Client: Which surface of the target does the binder cover?

Consultant: The target is a DUF5678 domain-containing protein. The binder, a nanobody, covers helices and neighboring strands, where hydrophobic side chains lie beside polar and charged ones. All structures and outcomes here are computed predictions, with no laboratory measurement behind them.

Client: Here is the target: MAELLTRELKTYEDNFESLVGIYEGKFVVIHGDRVLGSFDSQSDAITWGYREIGNVPFLVKQVNKIEAPLSFVSNLLGV

And the starting nanobody, numbered sequentially rather than by an antibody scheme: EVQLVESGGGVVQPGGSLRLSCVASRINEELNYMAWYRQTPGNQRDWLATIFEIGIKDYADSVKGRFTVSRDNAKNTVYLQMNSLRPEDTALYYCRDGSTNYWGQGTLVTVSS

Backbone model:
Amino acid sequence: MAELLTRELKTYEDNFESLVGIYEGKFVVIHGDRVLGSFDSQSDAITWGYREIGNVPFLVKQVNKIEAPLSFVSNLLGV
Amino acid sequence: EVQLVESGGGVVQPGGSLRLSCVASRINEELNYMAWYRQTPGNQRDWLATIFEIGIKDYADSVKGRFTVSRDNAKNTVYLQMNSLRPEDTALYYCRDGSTNYWGQGTLVTVSS
Repeated sequence: MAELLTRELKTYEDNFESLVGIYEGKFVVIHGDRVLGSFDSQSDAITWGYREIGNVPFLVKQVNKIEAPLSFVSNLLGV
Repeated sequence: EVQLVESGGGVVQPGGSLRLSCVASRINEELNYMAWYRQTPGNQRDWLATIFEIGIKDYADSVKGRFTVSRDNAKNTVYLQMNSLRPEDTALYYCRDGSTNYWGQGTLVTVSS
């Protein structure tokens, strides 16, 4: 399966230590090289992303100390 | 690598105000999101506030309404405006870029009557 949002996933990895220290369990929105916000729920993050960034690819990622490998497969919504 | 220098700390009376600055220098990347922390001796650093590049701000409950974070991208500077200061705000204050594992020396704020 082609990996979508490779740039945004790298941005998440580059900021992981800080994000996990603050936002564990929260959902971050990432577009390009930038972490744009943090939200209490996936639905809030997705809604905000479409409203503020628009119809472009962006990553909604839950911040976890231990990543569940199956949760990253090709999803904009973090399923 | 991002190098961050905090400044603006000092001694202030309860109820007073202080503005801290965090200047980013010698970086190969744009500032992403920035966060302020504080630490008292023997304790972990407590998160206080975050400012994201697009301008979203987030605050710990303990400082919400009293502290305001802002940024000036032209100067690579983030500010923490601290109002209505209390003795329990006495601490060493640090800023952090999201991508760094490094903590500088911080800037000391003392609130005492």

Each design is compared with the best so far, the incumbent. What happens with p.Thr50Asp and p.Ser99Glu?

Consultant: The design ranks lower. Thr50, in the binder's CDR2 loop, hydrogen-bonds to target Tyr23, while Ser99 in CDR3 grazes target Asp14 and Asn15. The variant cannot be placed reliably, so its contacts are unknown, but the added negative charge may be unwelcome.

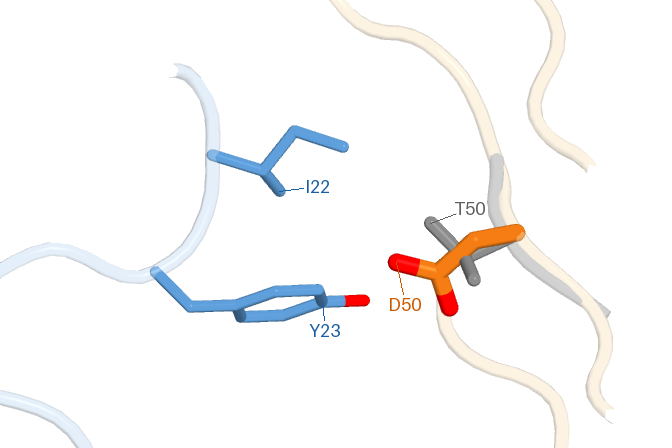
The p.Thr50Asp edit overlaid on the earlier pose near target Ile22 and Tyr23, with old side chains gray, new ones orange and target residues blue. The close-ups each come from a single predicted structure, whose polar contacts are dashed; a bond that most other predictions lack is treated as absent in the text.

Client: What about p.Glu53Asn with p.Gly98Leu?

Consultant: Predicted binding is much stronger, and this becomes the incumbent. Gly98 in CDR3 hardly reaches the target, whereas leucine packs against target Ser18 and Ile22 and hydrogen-bonds to Ser18 through its backbone. In CDR2, Asn53 gives up glutamate's salt bridge to target Arg34. Binder Tyr33 gains a hydrogen bond to target Asn15, while binder Asn32 loses its bonds to the target backbone. Covering hydrophobic Ile22 plausibly helps, though the edits share the credit.

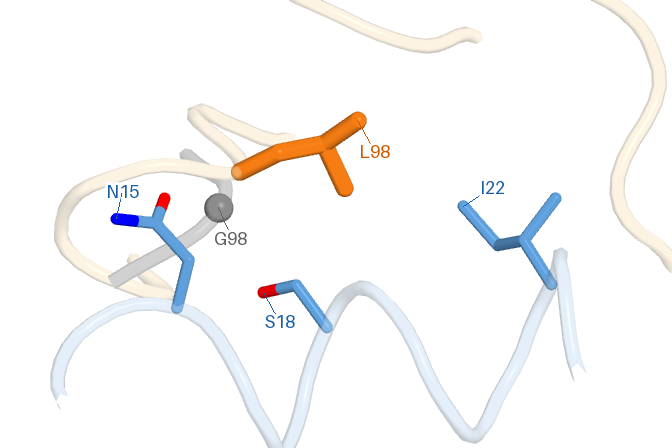
The p.Gly98Leu edit beside target Asn15, Ser18 and Ile22.

Client: And p.Phe52Leu with p.Asp58Glu?

Consultant: They are computed to be highly unfavorable, and the pose is uncertain. In the incumbent's CDR2, Phe52 lies against target Tyr23, Val35, Leu36 and Gly37, and Asp58 packs against and hydrogen-bonds to Tyr23. Leucine lacks the flat ring and glutamate is longer, so either could spoil the fit.

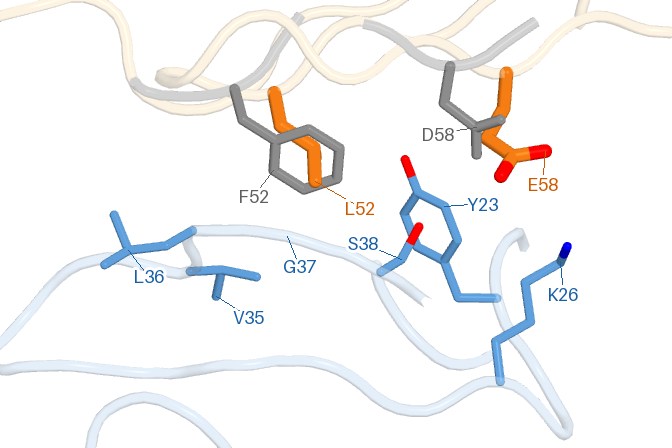
The p.Phe52Leu and p.Asp58Glu edits near target Tyr23 and Val35 through Ser38.

Client: How do p.Thr50Asn and p.Asp58Ser fare?

Consultant: The pair ranks far lower, with no dependable placement. Both original residues hydrogen-bond to target Tyr23. Their replacements are polar too, but hydrogen bonds depend on reach and angle, which may no longer match.

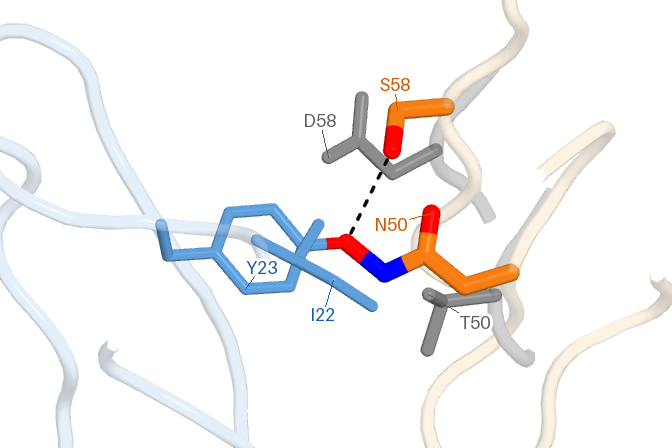
The p.Thr50Asn and p.Asp58Ser edits near target Ile22 and Tyr23.

Client: Suppose we combine p.Tyr33Phe and p.Phe52Lys.

Consultant: That is predicted to destabilize the complex severely, leaving the pose unresolved. Tyr33 in CDR1 packs against target Asn15, Leu19 and Val35, and phenylalanine lacks its hydroxyl for bonding to Asn15. Lysine would also bring charge into Phe52's largely nonpolar site.

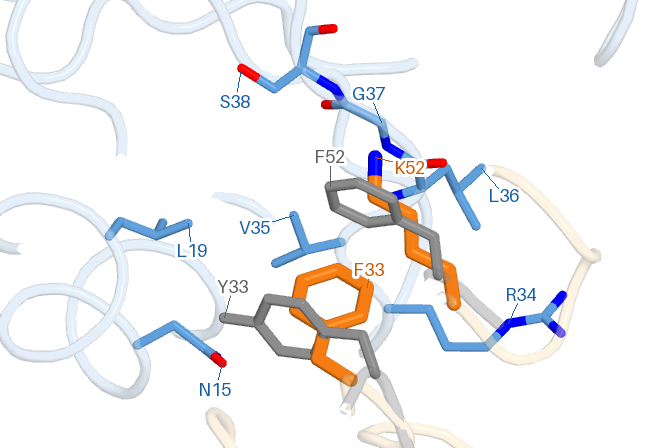
The p.Tyr33Phe and p.Phe52Lys edits overlaid on the earlier pose near target Asn15, Leu19 and Val35.

Client: What does p.Leu98Arg do alone?

Consultant: It is predicted to be strongly deleterious. Leucine's packing against target Ser18 and Ile22 gives way to no trustworthy arrangement. I infer that this spot suits a compact hydrophobic side chain better than a long, charged one.

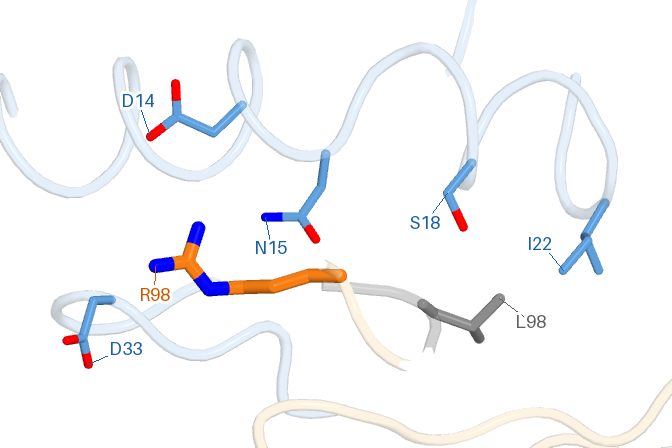
The p.Leu98Arg edit near target Ser18, Ile22 and Asp33.

Client: And p.Phe52Asp with p.Asp58Ile?

Consultant: Predicted binding is far weaker, and the binder's position is unclear. A carboxylate replaces the ring lying on the target strand, while isoleucine's side chain cannot hydrogen-bond to target Tyr23. Either mismatch could be responsible.

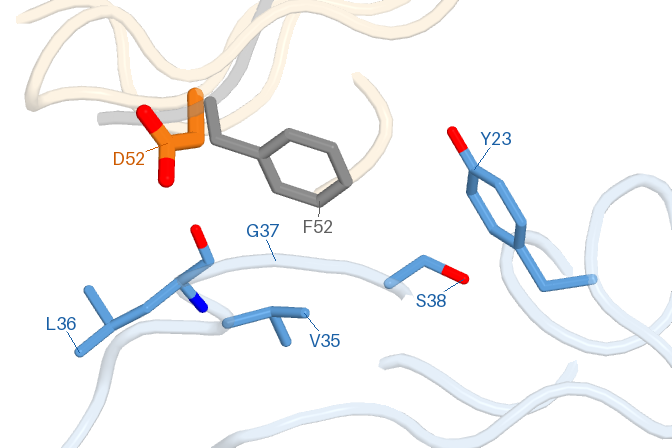
The p.Phe52Asp edit overlaid on the earlier pose near target Tyr23 and Val35 through Ser38.

Client: How about p.Tyr33Gln and p.Phe52Trp?

Consultant: These rank much lower, without a convincing pose. Glutamine gives up the ring that meets target Leu19 and Val35, and tryptophan may be too bulky between target Tyr23 and the strand. Their effects cannot be separated.

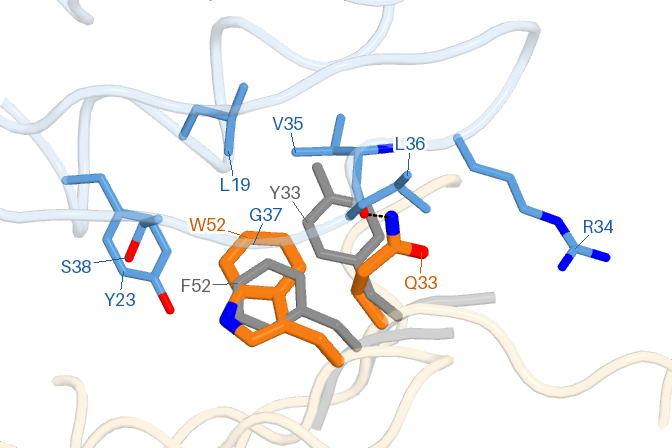
The p.Tyr33Gln and p.Phe52Trp edits near target Leu19, Tyr23 and Val35.

Client: What comes of p.Thr50Arg with p.Asn101Asp?

Consultant: The combination is computed to be very unfavorable, and its contacts are unreliable. Arginine might crowd target Tyr23, where threonine bonds. Asn101 in CDR3 skims target Glu17 and Ser18, so aspartate there could meet a like charge.

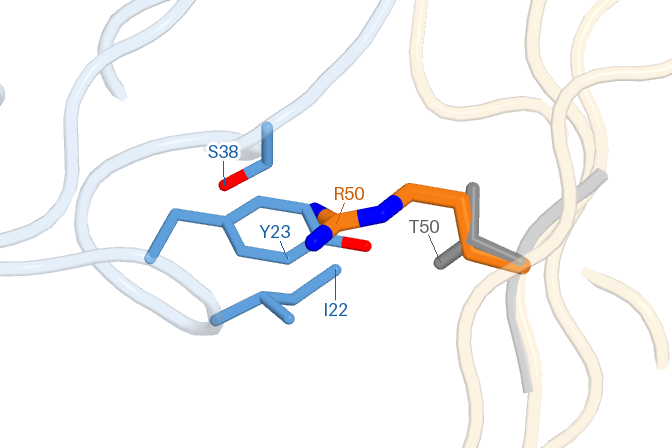
The p.Thr50Arg edit overlaid on the earlier pose near target Ile22, Tyr23 and Ser38.

Client: What about p.Arg96Thr?

Consultant: It ranks lower. Arg96 in CDR3 only brushes target Ser18, and the shorter threonine keeps no consistent contact. So small a loss does not fully explain the result.

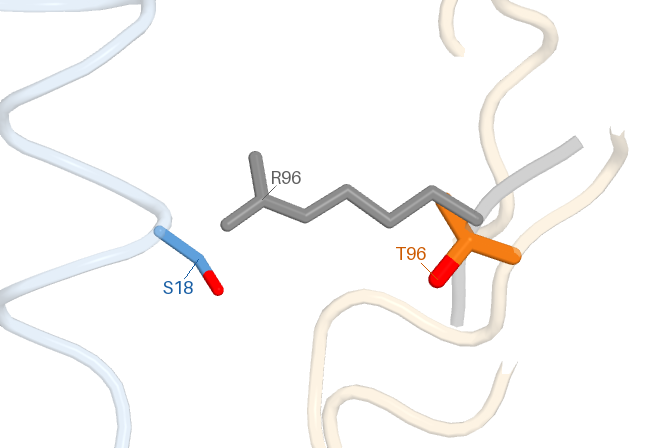
The p.Arg96Thr edit near target Ser18.

Client: And p.Thr50Ser with p.Asn53Asp?

Consultant: Much weaker binding is predicted. Yet serine keeps the hydrogen bond to target Tyr23, aspartate adds a salt bridge to target Arg34, and binder Asn32 regains contacts. These do not explain the drop, though losing threonine's methyl group or drying out a charge might.

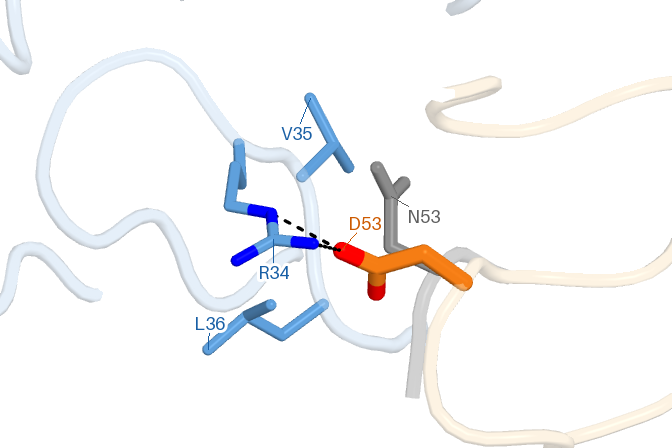
The p.Asn53Asp edit beside target Arg34, Val35 and Leu36.

Client: How does p.Thr50Phe with p.Leu98His compare?

Consultant: It is predicted to be highly deleterious, with no credible pose. Phenylalanine cannot make threonine's bond to target Tyr23, and histidine puts a polar ring where leucine covers target Ile22. Both may hurt.

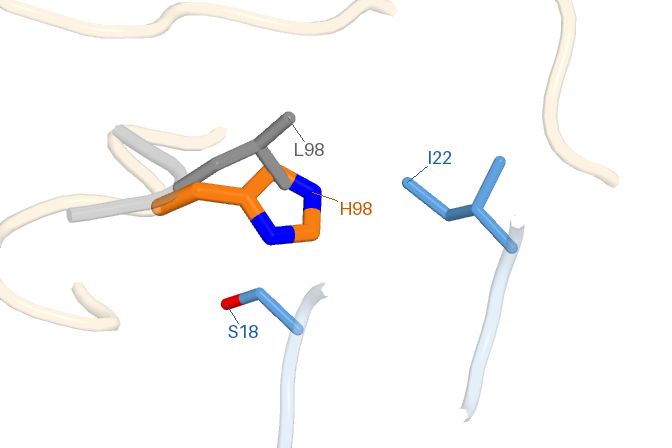
The p.Leu98His edit overlaid on the earlier pose near target Ser18 and Ile22.

Client: What happens with p.Ser99Lys?

Consultant: It is predicted to be beneficial and becomes the incumbent. Serine just reaches target Asn15, while lysine also makes light contact with target Asp14 and Asp33. Attraction to those acidic residues is a plausible reason.

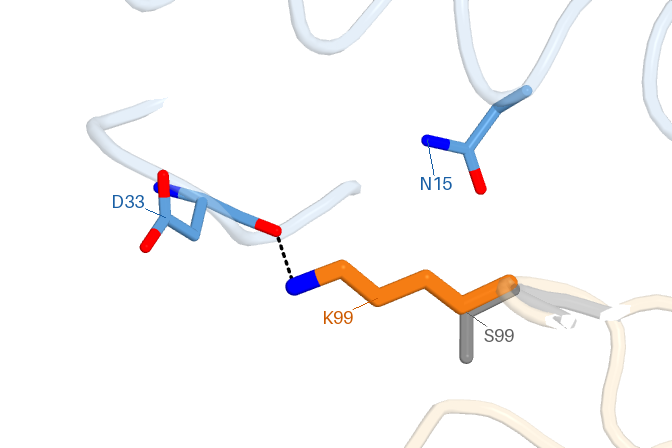
The p.Ser99Lys edit near target Asn15 and Asp33.

Client: And p.Tyr33Phe with p.Arg96His?

Consultant: Together they rank far lower. Phenylalanine packs against target Asn15, Leu19 and Val35 but loses the hydrogen bond to Asn15. Histidine lacks arginine's faint contact with target Glu17, and binder Asn101 loses the incumbent's bonds to target Glu17 and Ser18. The polar losses may add up.

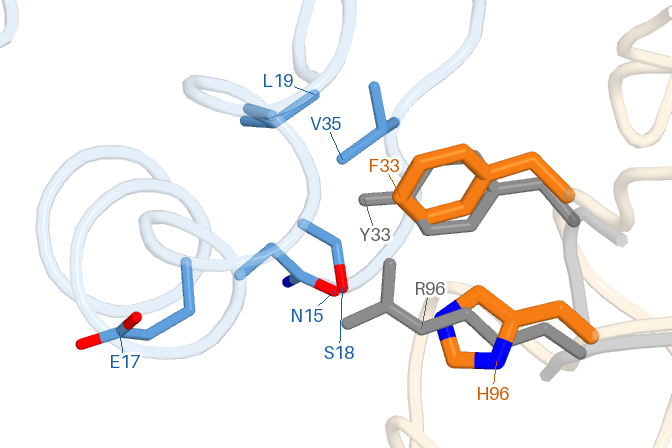
The p.Tyr33Phe and p.Arg96His edits near target Asn15, Glu17, Ser18 and Val35.

Client: What about p.Ile54Leu and p.Asn101Gly?

Consultant: They are predicted to stabilize the complex, so both enter the incumbent. Leu54 in CDR2 keeps isoleucine's packing on target Leu36 but leaves target Trp48, while binder Ile56 gains target Phe39. Glycine gives up the bonds to target Glu17 and Ser18. Better CDR2 seating might compensate, but the contacts do not settle it.

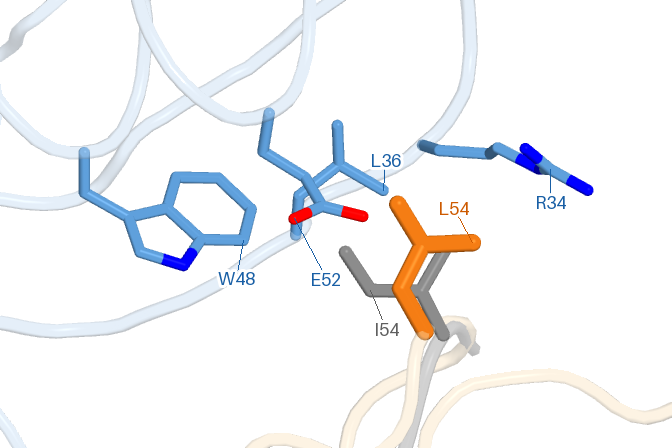
The p.Ile54Leu edit near target Arg34, Leu36 and Trp48.

Client: How does p.Glu30Arg fare?

Consultant: This is computed to be unfavorable. Glu30 in CDR1 forms a salt bridge with target Arg34. Arginine pairs with target Asp33 instead but also lies against Arg34, where repulsion probably outweighs the gain.

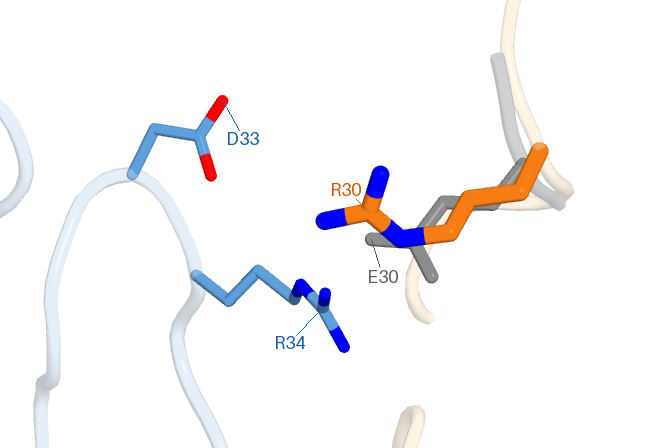
The p.Glu30Arg edit beside target Asp33 and Arg34.

Client: And p.Asn53Glu, restoring the starting residue?

Consultant: Predicted binding is weaker. Both residues pack against target Arg34, and glutamate adds a salt bridge. Perhaps that bridge does not repay the cost of stripping water from the charge, especially as binder Glu30 already pairs with Arg34.

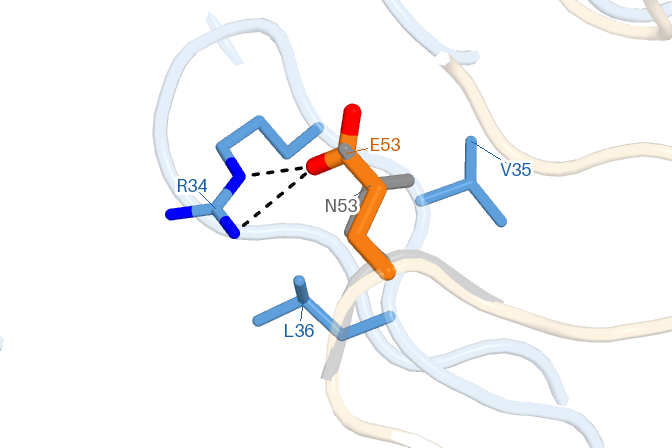
The p.Asn53Glu edit beside target Arg34, Val35 and Leu36.

Client: What does p.Asn28Thr do?

Consultant: It is predicted to be about neutral, and the incumbent stays. Neither residue at this CDR1 position makes lasting contact with the target.

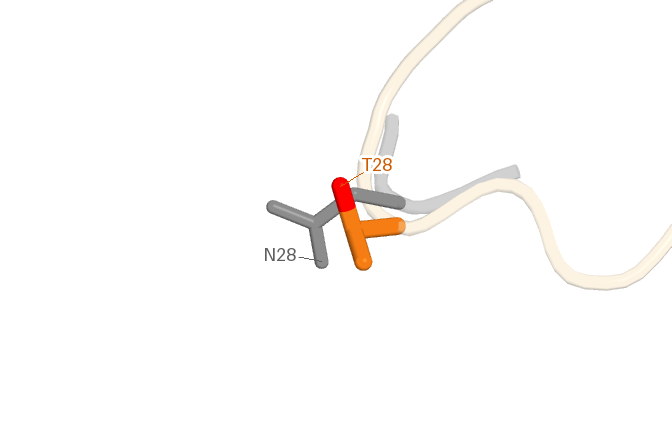
The p.Asn28Thr edit, with no target residue close enough to draw.

Client: And p.Asn53Glu with p.Ile56Val?

Consultant: The design ranks lower. Glutamate again bridges to target Arg34. The smaller valine keeps target Trp48 but trades Phe39 for Gly37, and binder Phe52 picks up target Ser38. Since glutamate alone is unfavorable, valine's contribution is unclear.

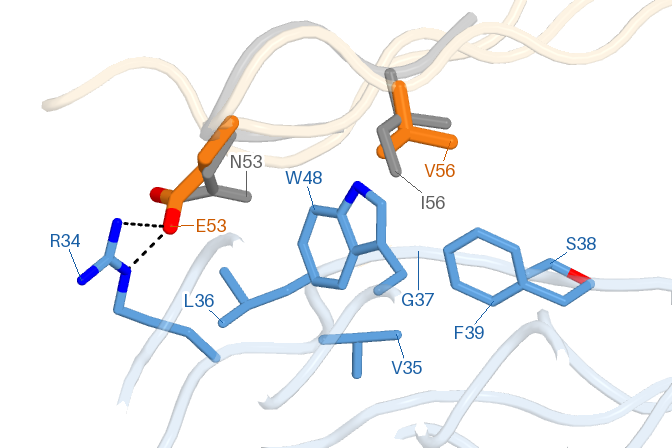
The p.Asn53Glu and p.Ile56Val edits near target Arg34, Gly37, Phe39 and Trp48.

Client: Which design is best overall?

Consultant: The one carrying p.Glu53Asn, p.Ile54Leu, p.Gly98Leu, p.Ser99Lys and p.Asn101Gly. It ranks far higher than the start, and its interface is predicted with confidence.

Its sequence is: EVQLVESGGGVVQPGGSLRLSCVASRINEELNYMAWYRQTPGNQRDWLATIFNLGIKDYADSVKGRFTVSRDNAKNTVYLQMNSLRPEDTALYYCRDLKTGYWGQGTLVTVSS

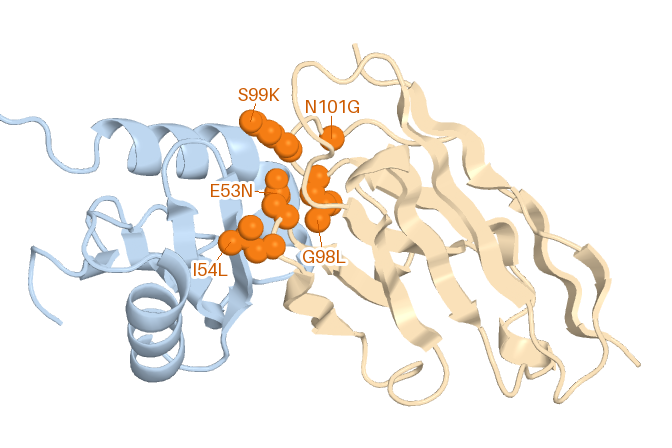
The final complex, with the target pale blue, the binder pale orange and side chains that differ from the start as orange spheres.

Client: So what does this target want from a binder?

Consultant: The predictions favor an aromatic and hydrophobic core. Binder Phe52 spans target Tyr23 and the strand, Tyr33 covers target Leu19 and Val35 while bonding to Asn15, and Leu98 joins framework Trp47 on target Ile22. Binder Leu54 meets target Leu36, and Ile56 meets target Phe39 and Trp48. Short polar side chains, Thr50 and Asp58, hydrogen-bond to target Tyr23. Support for keeping binder positions 33, 50, 52 and 58 comes from paired edits, so their individual importance is less certain.

At the rim, the predictions favor binder Glu30 and a neutral Asn53 by target Arg34, and Lys99, which in the final model forms a salt bridge and a hydrogen bond with target Asp33. They disfavor arginine at binder positions 30 and 98, replacing Arg96, and an acid at position 53, even though that acid gains a salt bridge.